Interface mutations in a minibinder against an Fe2OG dioxygenase domain-containing protein

The target was a bacterial Fe2OG dioxygenase domain-containing protein.

Target sequence: MNQPDLLINDLFLLNSHSLFDSLISIINWDERILARKTASFGSPYNYSNISYDSCPMLNELLPIIDRLEENFGFRPNNCLVNYYTNGNSTMGFHSDSIDELMDDTGISIISLGAERIITFQNKQDKSIEHSYLLKSGSLLFMPQKTQQYWKHGILKQPETFGRISLTFRLLV

Starting minibinder sequence: SLRIVGNPKERFQRELKRMSAEELAEHVAAMGAPSAGSAEGDLERLRRLVSSASPDQFVRILAAGSATLRAARRRQ

In silico complex, binder last:
Amino acid sequence: MNQPDLLINDLFLLNSHSLFDSLISIINWDERILARKTASFGSPYNYSNISYDSCPMLNELLPIIDRLEENFGFRPNNCLVNYYTNGNSTMGFHSDSIDELMDDTGISIISLGAERIITFQNKQDKSIEHSYLLKSGSLLFMPQKTQQYWKHGILKQPETFGRISLTFRLLV
Amino acid sequence: SLRIVGNPKERFQRELKRMSAEELAEHVAAMGAPSAGSAEGDLERLRRLVSSASPDQFVRILAAGSATLRAARRRQ
């Protein structure tokens, strides 16, 4: 497998900067991860060594969830929000856990704010890498099996401003 | 503006071969087409739909397939 399986819509949201500002204003960020700030909404979620309790879904995210359901045929019940405060804020290479995902679903990533590069690295051959620009308002959808063959990360991008990612999942 | 990266159509074609006759018939029906009256016929109809699909059409095919499989699991 020489390229990750992805669906990309660079113009998914038209009001992405307004939503970015609103979310910065209203979210109470978890700072237990040094590389970035986080918040989890909806069903409980365990990410690495961090547990997030159940929390009501933000009303601001409901229109996005409606569109994701329309596009992909399932309704996410969790959103993990990552706040990369600047270009030195990162996400190391990893694969998302699939054990907690409803069968036959995938992971949707909505990007807000500064543009960042996501890099996919093949698990069996680390010399195989592909990078994609995550524009503000874009959607990246990863079919569940992409996690089996690829790691992904957000590397340093000096002198860039903040980014929010909204990662939507249907958790069991 | 929706684009496909990698080989998700080929991957989905392989998953269709693993679907039961009932699941294939339900998937064809969800796409608004009559059943071919056999698993082989329904599989071929879905394979042709996937092969010729635009990116937007392919997303709708995936959504219908996902809904079909989840409905089948709920009946268990």
């Amino acid at each position: 497998m020489n390229q990750p399986d992805l669906l990309i819509n660079d113009l998914f949201l038209l009001n992405s900067h307004s939503l970015f500002d609103s979310l910065i204003s209203i979210i109470n960020w978890d700072e237990r991860i040094l590389a970035r700030k986080t918040a989890s909404f909806g069903s409980p979620y365990n990410y690495s060594n961090i547990s997030y309790d159940s929390c009501p879904m933000l009303n601001e995210l409901l229109p996005i969830i409606d569109r994701l359901e329309e596009n992909f045929g399932f309704r996410p019940n969790n959103c993990l929000v990552n706040y990369y405060t600047n270009g030195n804020s990162t996400m190391g290479f990893h694969s998302d856990s699939i054990d907690e995902l409803m069968d036959d679903t995938g992971i949707s990533i909505i990007s807000l704010g500064a543009e960042r590069i996501i890099t996919f690295q093949n698990k069996q051959d680390k010399s195989i890498e592909h990078s994609y620009l995550l524009k503000s308002g874009s959607l990246l959808f990863m079919p569940q099996k992409t996690q089996q063959y690829w790691k992904h990360g957000i590397l340093k991008q000096p002198e860039t401003f903040g980014r929010i990612s909204l990662t939507f999942r249907l958790l069991v | 503006s929706l684009r496909i990266v990698g080989n998700p159509k080929e991957r989905f074609q392989r998953e269709l071969k693993r679907m039961s006759a009932e699941e294939l018939a339900e998937h064809v029906a969800a796409m608004g087409a009559p059943s071919a009256g056999s698993a082989e016929g329904d599989l071929e109809r879905l394979r042709r739909l996937v092969s010729s699909a635009s990116p937007d059409q392919f997303v709708r095919i995936l959504a219908a397939g996902s809904a079909t499989l989840r409905a089948a699991r709920r009946r268990q």

Nothing here was measured; all structures and outcomes are computed predictions.

Step 1 made R18E in helix 1 of the binder, where R18 sat near the like charge of target K145. With this mutation, predicted affinity was roughly preserved. E18 formed no lasting contact with the target, which suggested that the repulsion it removed had mattered little. The starting design remained the incumbent.

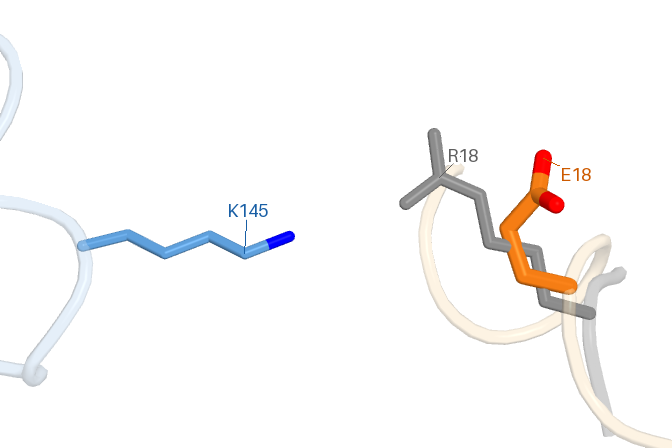
R18E beside target K145, with the old side chain in gray, the new one in orange and the target in blue. Only one of the repeated predictions is pictured each time, with dashes for its possible hydrogen bonds; some don't hold up in repeat predictions, and the text doesn't count them.

Step 2 made R11H in helix 1, where R11 lay against target D5 and K145 and formed a salt bridge with D5. The calculation suggested better binding to the target, and R11H was carried forward. H11 hydrogen-bonded to target D5 and rested on target M1. Histidine may have kept a polar link to the aspartate without holding a full positive charge beside the lysine.

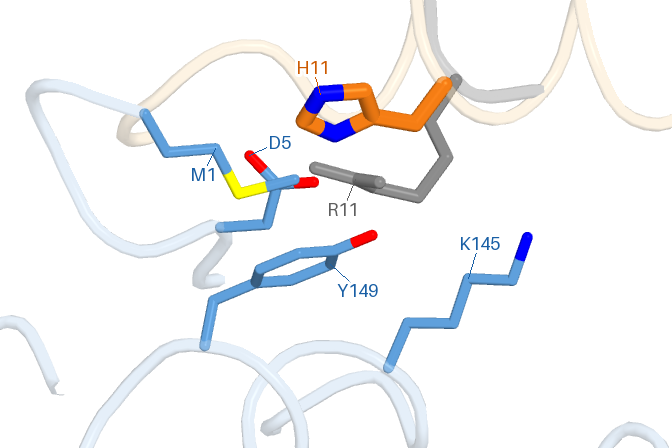
R11H with target M1, D5, K145 and Y149.

Step 3 made R3H in strand 1. R3 paired backbone to backbone with target I8, packed against it and formed a salt bridge with target D10. The variant's modelled affinity was far lower than the incumbent's, and it was dropped. It could not be placed reliably on the target. Histidine, shorter and mostly neutral, probably could not replace the charge pair beside the paired strands.

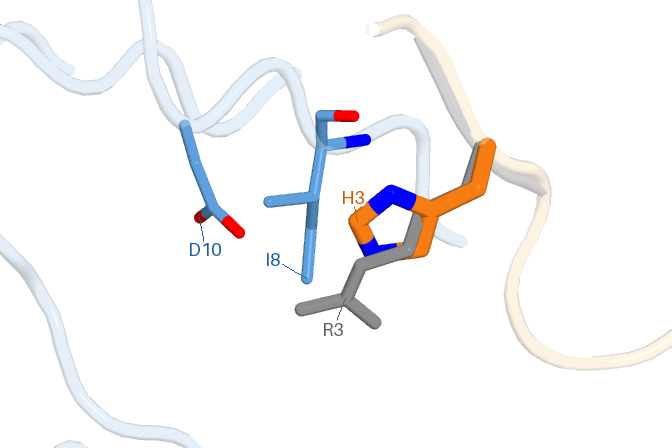
R3H with target I8 and D10.

Step 4 made A63L in helix 4, where the alanine methyl group touched target F72. The variant was predicted to be strongly affinity-lowering, so A63 stayed. No dependable binding arrangement emerged. The helix may have approached the target too closely here to admit a leucine.

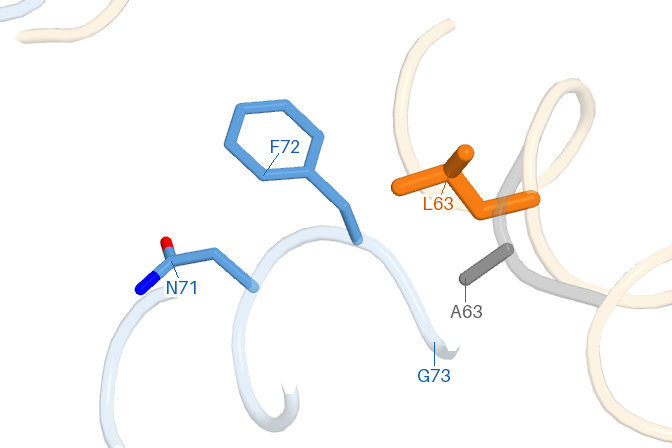
A63L with target N71, F72 and G73.

Step 5 made E15R in helix 1. E15 formed a salt bridge with target K145 but also lay near the acidic target D104. With arginine there, computed affinity fell, and the incumbent was kept. The binder's placement became uncertain. Turning an attraction to K145 into a repulsion plausibly cost more than any pairing with D104 could return.

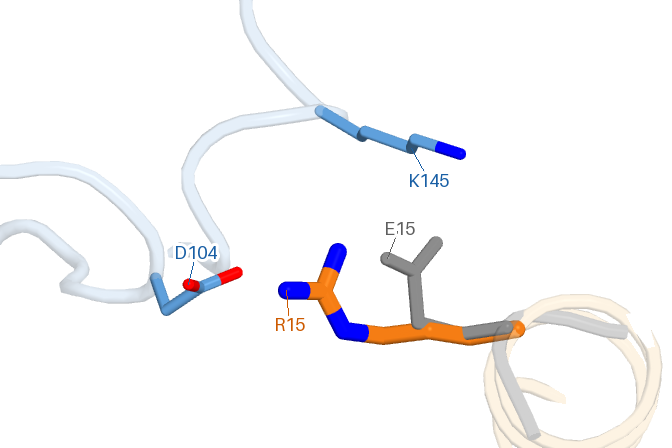
E15R laid onto the earlier design's pose, with target D104 and K145.

Step 6 made I4K in strand 1, where I4 leaned on target L7. Modelling suggested poorer binding, and I4 was retained. K4 still touched L7 and added a salt bridge with target D5, but the binder sat differently on the target. The new charge pair apparently did not make up for disturbing the fit of the compact, hydrophobic isoleucine.

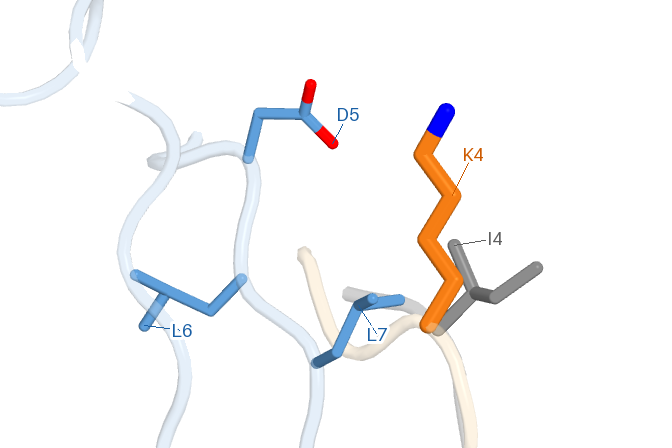
I4K with target D5, L6 and L7.

Step 7 made R70Q in helix 4. R70 hydrogen-bonded to the backbone of target G73 and lay against target F74. Predicted affinity came out far below the incumbent's, and the mutation was set aside. The complex had no well-defined geometry. Glutamine likely lacked the reach and the broad guanidinium group that let arginine meet both the loop backbone and the phenylalanine.

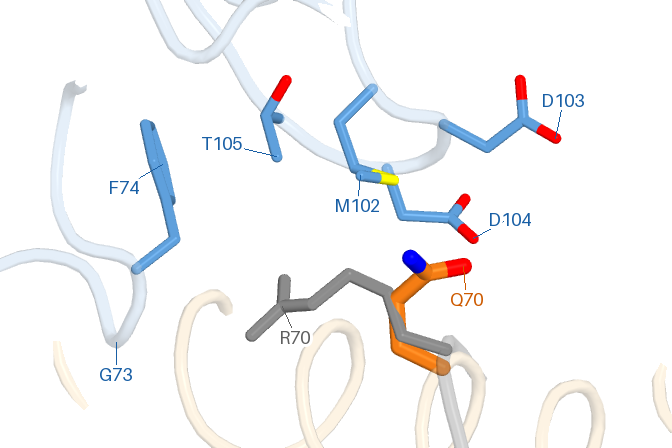
R70Q laid onto the earlier design's pose, with target G73, F74 and M102 to T105.

Step 8 made H11Y in helix 1, where H11 touched target M1 and hydrogen-bonded to target D5. The prediction classed it as sharply affinity-lowering, so H11 stayed. There was no trustworthy placement from which to read contacts. Since histidine also outranked arginine, this position may have suited a smaller polar side chain.

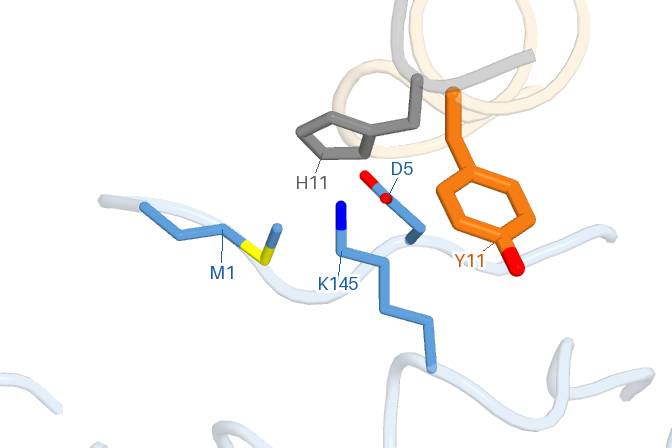
H11Y with target M1, D5 and K145.

Step 9 made L2W in the binder's N-terminal loop, where L2 touched target L7. With tryptophan in place, predicted affinity climbed steeply, and the variant became the incumbent. W2 spread across target L7, I8, N9, N71, F72 and L139. The broad indole probably covered a largely hydrophobic patch between the target's strands and helix that leucine could not span. Elsewhere, binder H11 moved from target M1 and D5 to K145, and binder E15 lost its salt bridge with that lysine, so those contacts seemed dispensable in this setting.

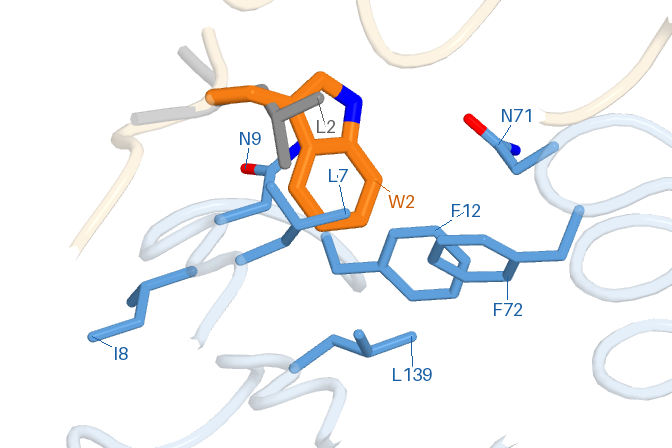
L2W with target L7, I8, N9, F12, N71, F72 and L139.

Step 10 made R73D in helix 4, where R73 formed salt bridges with target D103 and D104. The calculation suggested essentially unchanged binding, and the incumbent stood. D73 found no stable partner, while binder R18 picked up a salt bridge with target D104. That bridge may have compensated, or the original pairs may have contributed little, as is common for charges exposed to water.

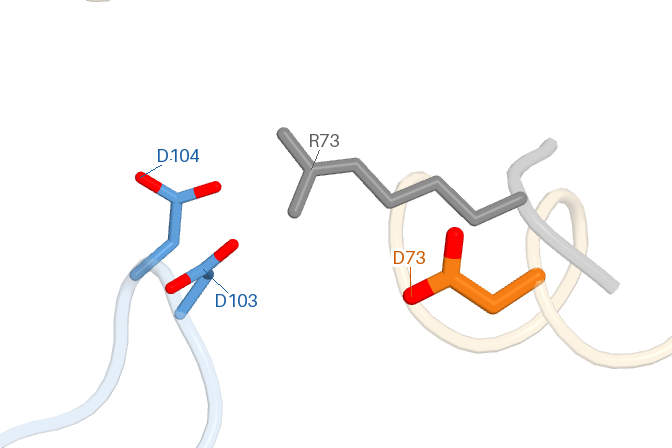
R73D with target D103 and D104.

Step 11 made A63I in helix 4, where A63 still rested on target F72. Compared with the incumbent's, the variant's expected affinity was much lower, and it was discarded. I63 touched target N71 as well as F72, but binder V59 lost its contact with N71 and several polar contacts rearranged. Together with A63L, this pointed to a tight space in which added bulk shifts the helix.

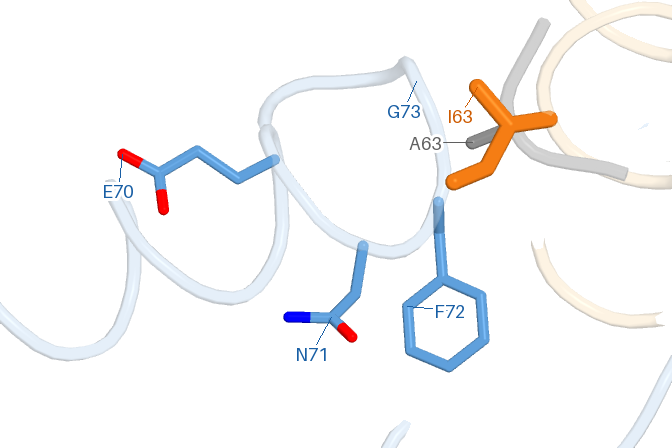
A63I with target E70, N71, F72 and G73.

Step 12 made P8S in helix 1, where the proline sat against target D5. The variant was computed to be affinity-lowering and was not kept. S8 made a backbone hydrogen bond to D5, binder H11 swung from target K145 back to D5, and binder S66 lost its packing with target G73. The added hydrogen bonds seemingly did not replace the shape and rigidity of the proline ring.

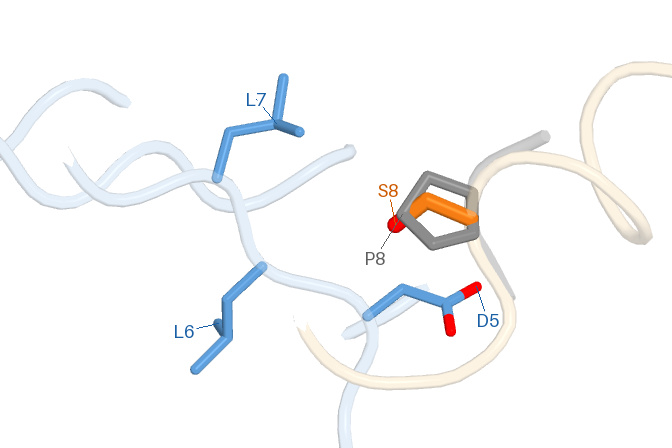
P8S with target D5, L6 and L7.

Step 13 made L62R in helix 4, where L62 only grazed target L7 and F72. With this mutation, modelled affinity rose, and L62R joined the incumbent. R62 reached target F141, while binder P8 took over from I4 in packing against target L7. The long arginine side chain probably helped by lying against an aromatic residue that leucine had missed; no new salt bridge appeared.

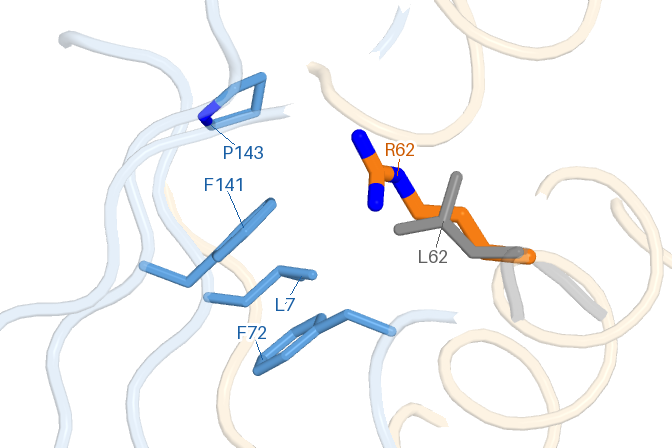
L62R with target L7, F72, F141 and P143.

Step 14 made P8R in helix 1, where P8 now touched both target D5 and L7. Modelling suggested much poorer binding, so P8 stayed. R8 kept D5 but exchanged L7 for target P143, and binder R62 came away from target F141. The arginine may have crowded or repelled R62. As serine had also lost ground, proline's compact ring seemed to matter in itself.

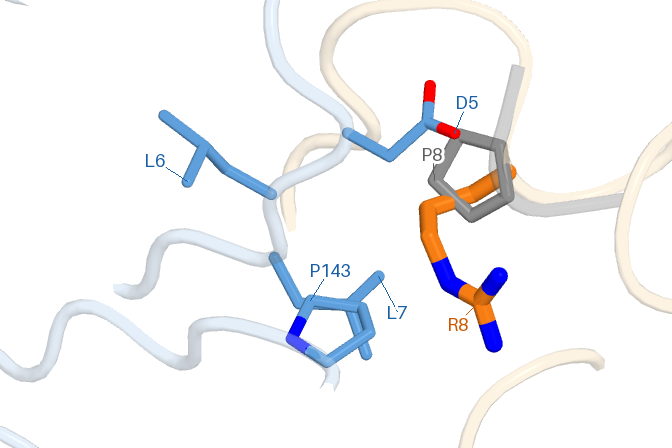
P8R with target D5, L6, L7 and P143.

Step 15 made V59M in helix 4, where V59 met target N71. The variant's predicted affinity was far lower than the incumbent's, and it was rejected. M59 lay against target L7 and F72 instead. Along the same helix, binder A63 and S66 lost their contacts with target F72, and binder R73 lost its bridge to target D104. The longer side chain likely levered the helix out of its close fit.

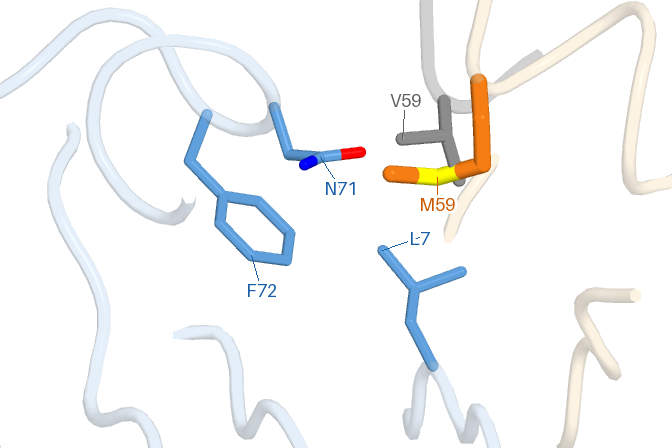
V59M with target L7, N71 and F72.

Step 16 made L69R in helix 4, where L69 lay against target D104. The variant was predicted to be roughly affinity-preserving, and the incumbent kept L69. R69 only brushed D104 and formed no salt bridge. A nearby opposite charge was apparently of little use without the geometry to pair with it.

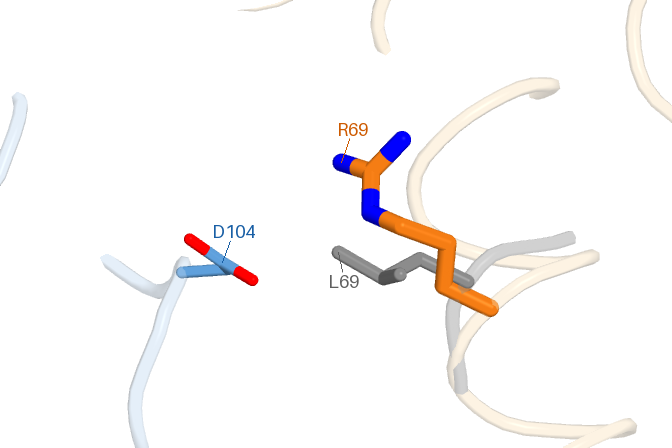
L69R with target D104.

Step 17 made I4Y in strand 1, where I4 now had only glancing contact with target L6 and L7. With tyrosine there, computed affinity dropped steeply, and I4 was kept. Y4 pressed on L7, and binder W2 and V59 gained contacts, but binder P8 lost its hold on target L7. The ring may have displaced the proline, although the contacts did not explain so large a loss.

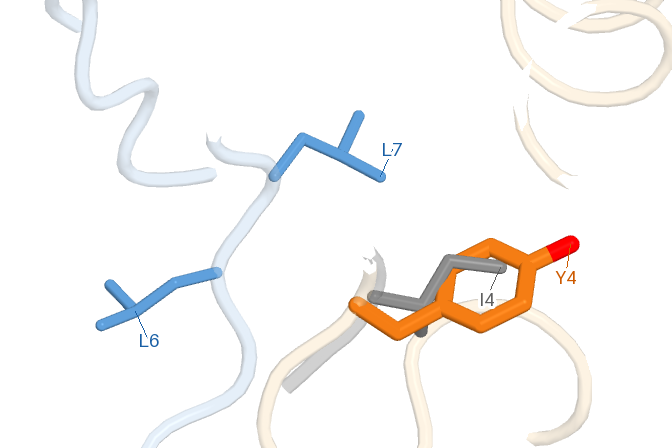
I4Y with target L6 and L7.

The best design overall carried L2W, R11H and L62R. It was predicted to bind far better than the starting design, and its interface was modelled with confidence.

Final sequence: SWRIVGNPKEHFQRELKRMSAEELAEHVAAMGAPSAGSAEGDLERLRRLVSSASPDQFVRIRAAGSATLRAARRRQ

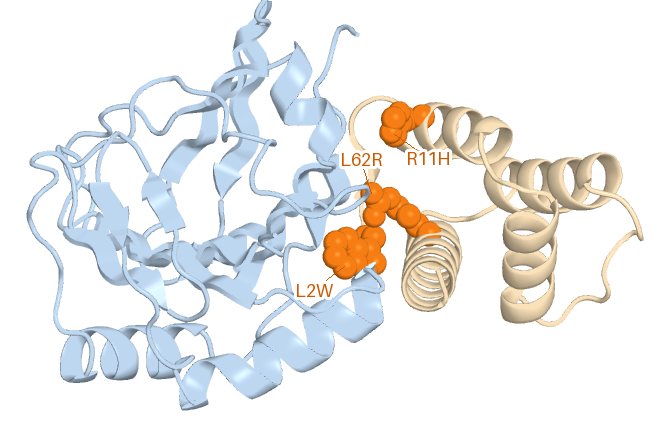
The whole final complex, with the target in pale blue, the binder in pale orange and the side chains that differ from the start as orange spheres.

Taken together, the predictions favored a binder that paired a short strand with target L6 to I8 and laid a helix along target N71 to F74. At the binder's N-terminal end, they favored a large aromatic at position 2, where tryptophan gave the largest gain by spanning the patch around target L7, F72 and L139, and arginine at 3 to reach target D10. Isoleucine was preferred at 4, rigid proline at 8 and the modestly sized, polar histidine at 11. On binder helix 4, they favored small side chains at 59 and 63, where valine and alanine met target N71 and F72, and long arginines at 62 and 70 to reach target F141 and F74.

The predictions argued against extra bulk at binder positions 4, 59 and 63, against replacing P8 or shortening R3 or R70, and against tyrosine at 11 or arginine at 15. Changes of charge at binder positions 18, 69 and 73 made little difference. Several variants gained local contacts yet lost predicted affinity, so a larger side chain appeared useful only where it reached uncovered target surface without unseating the strand or the helix.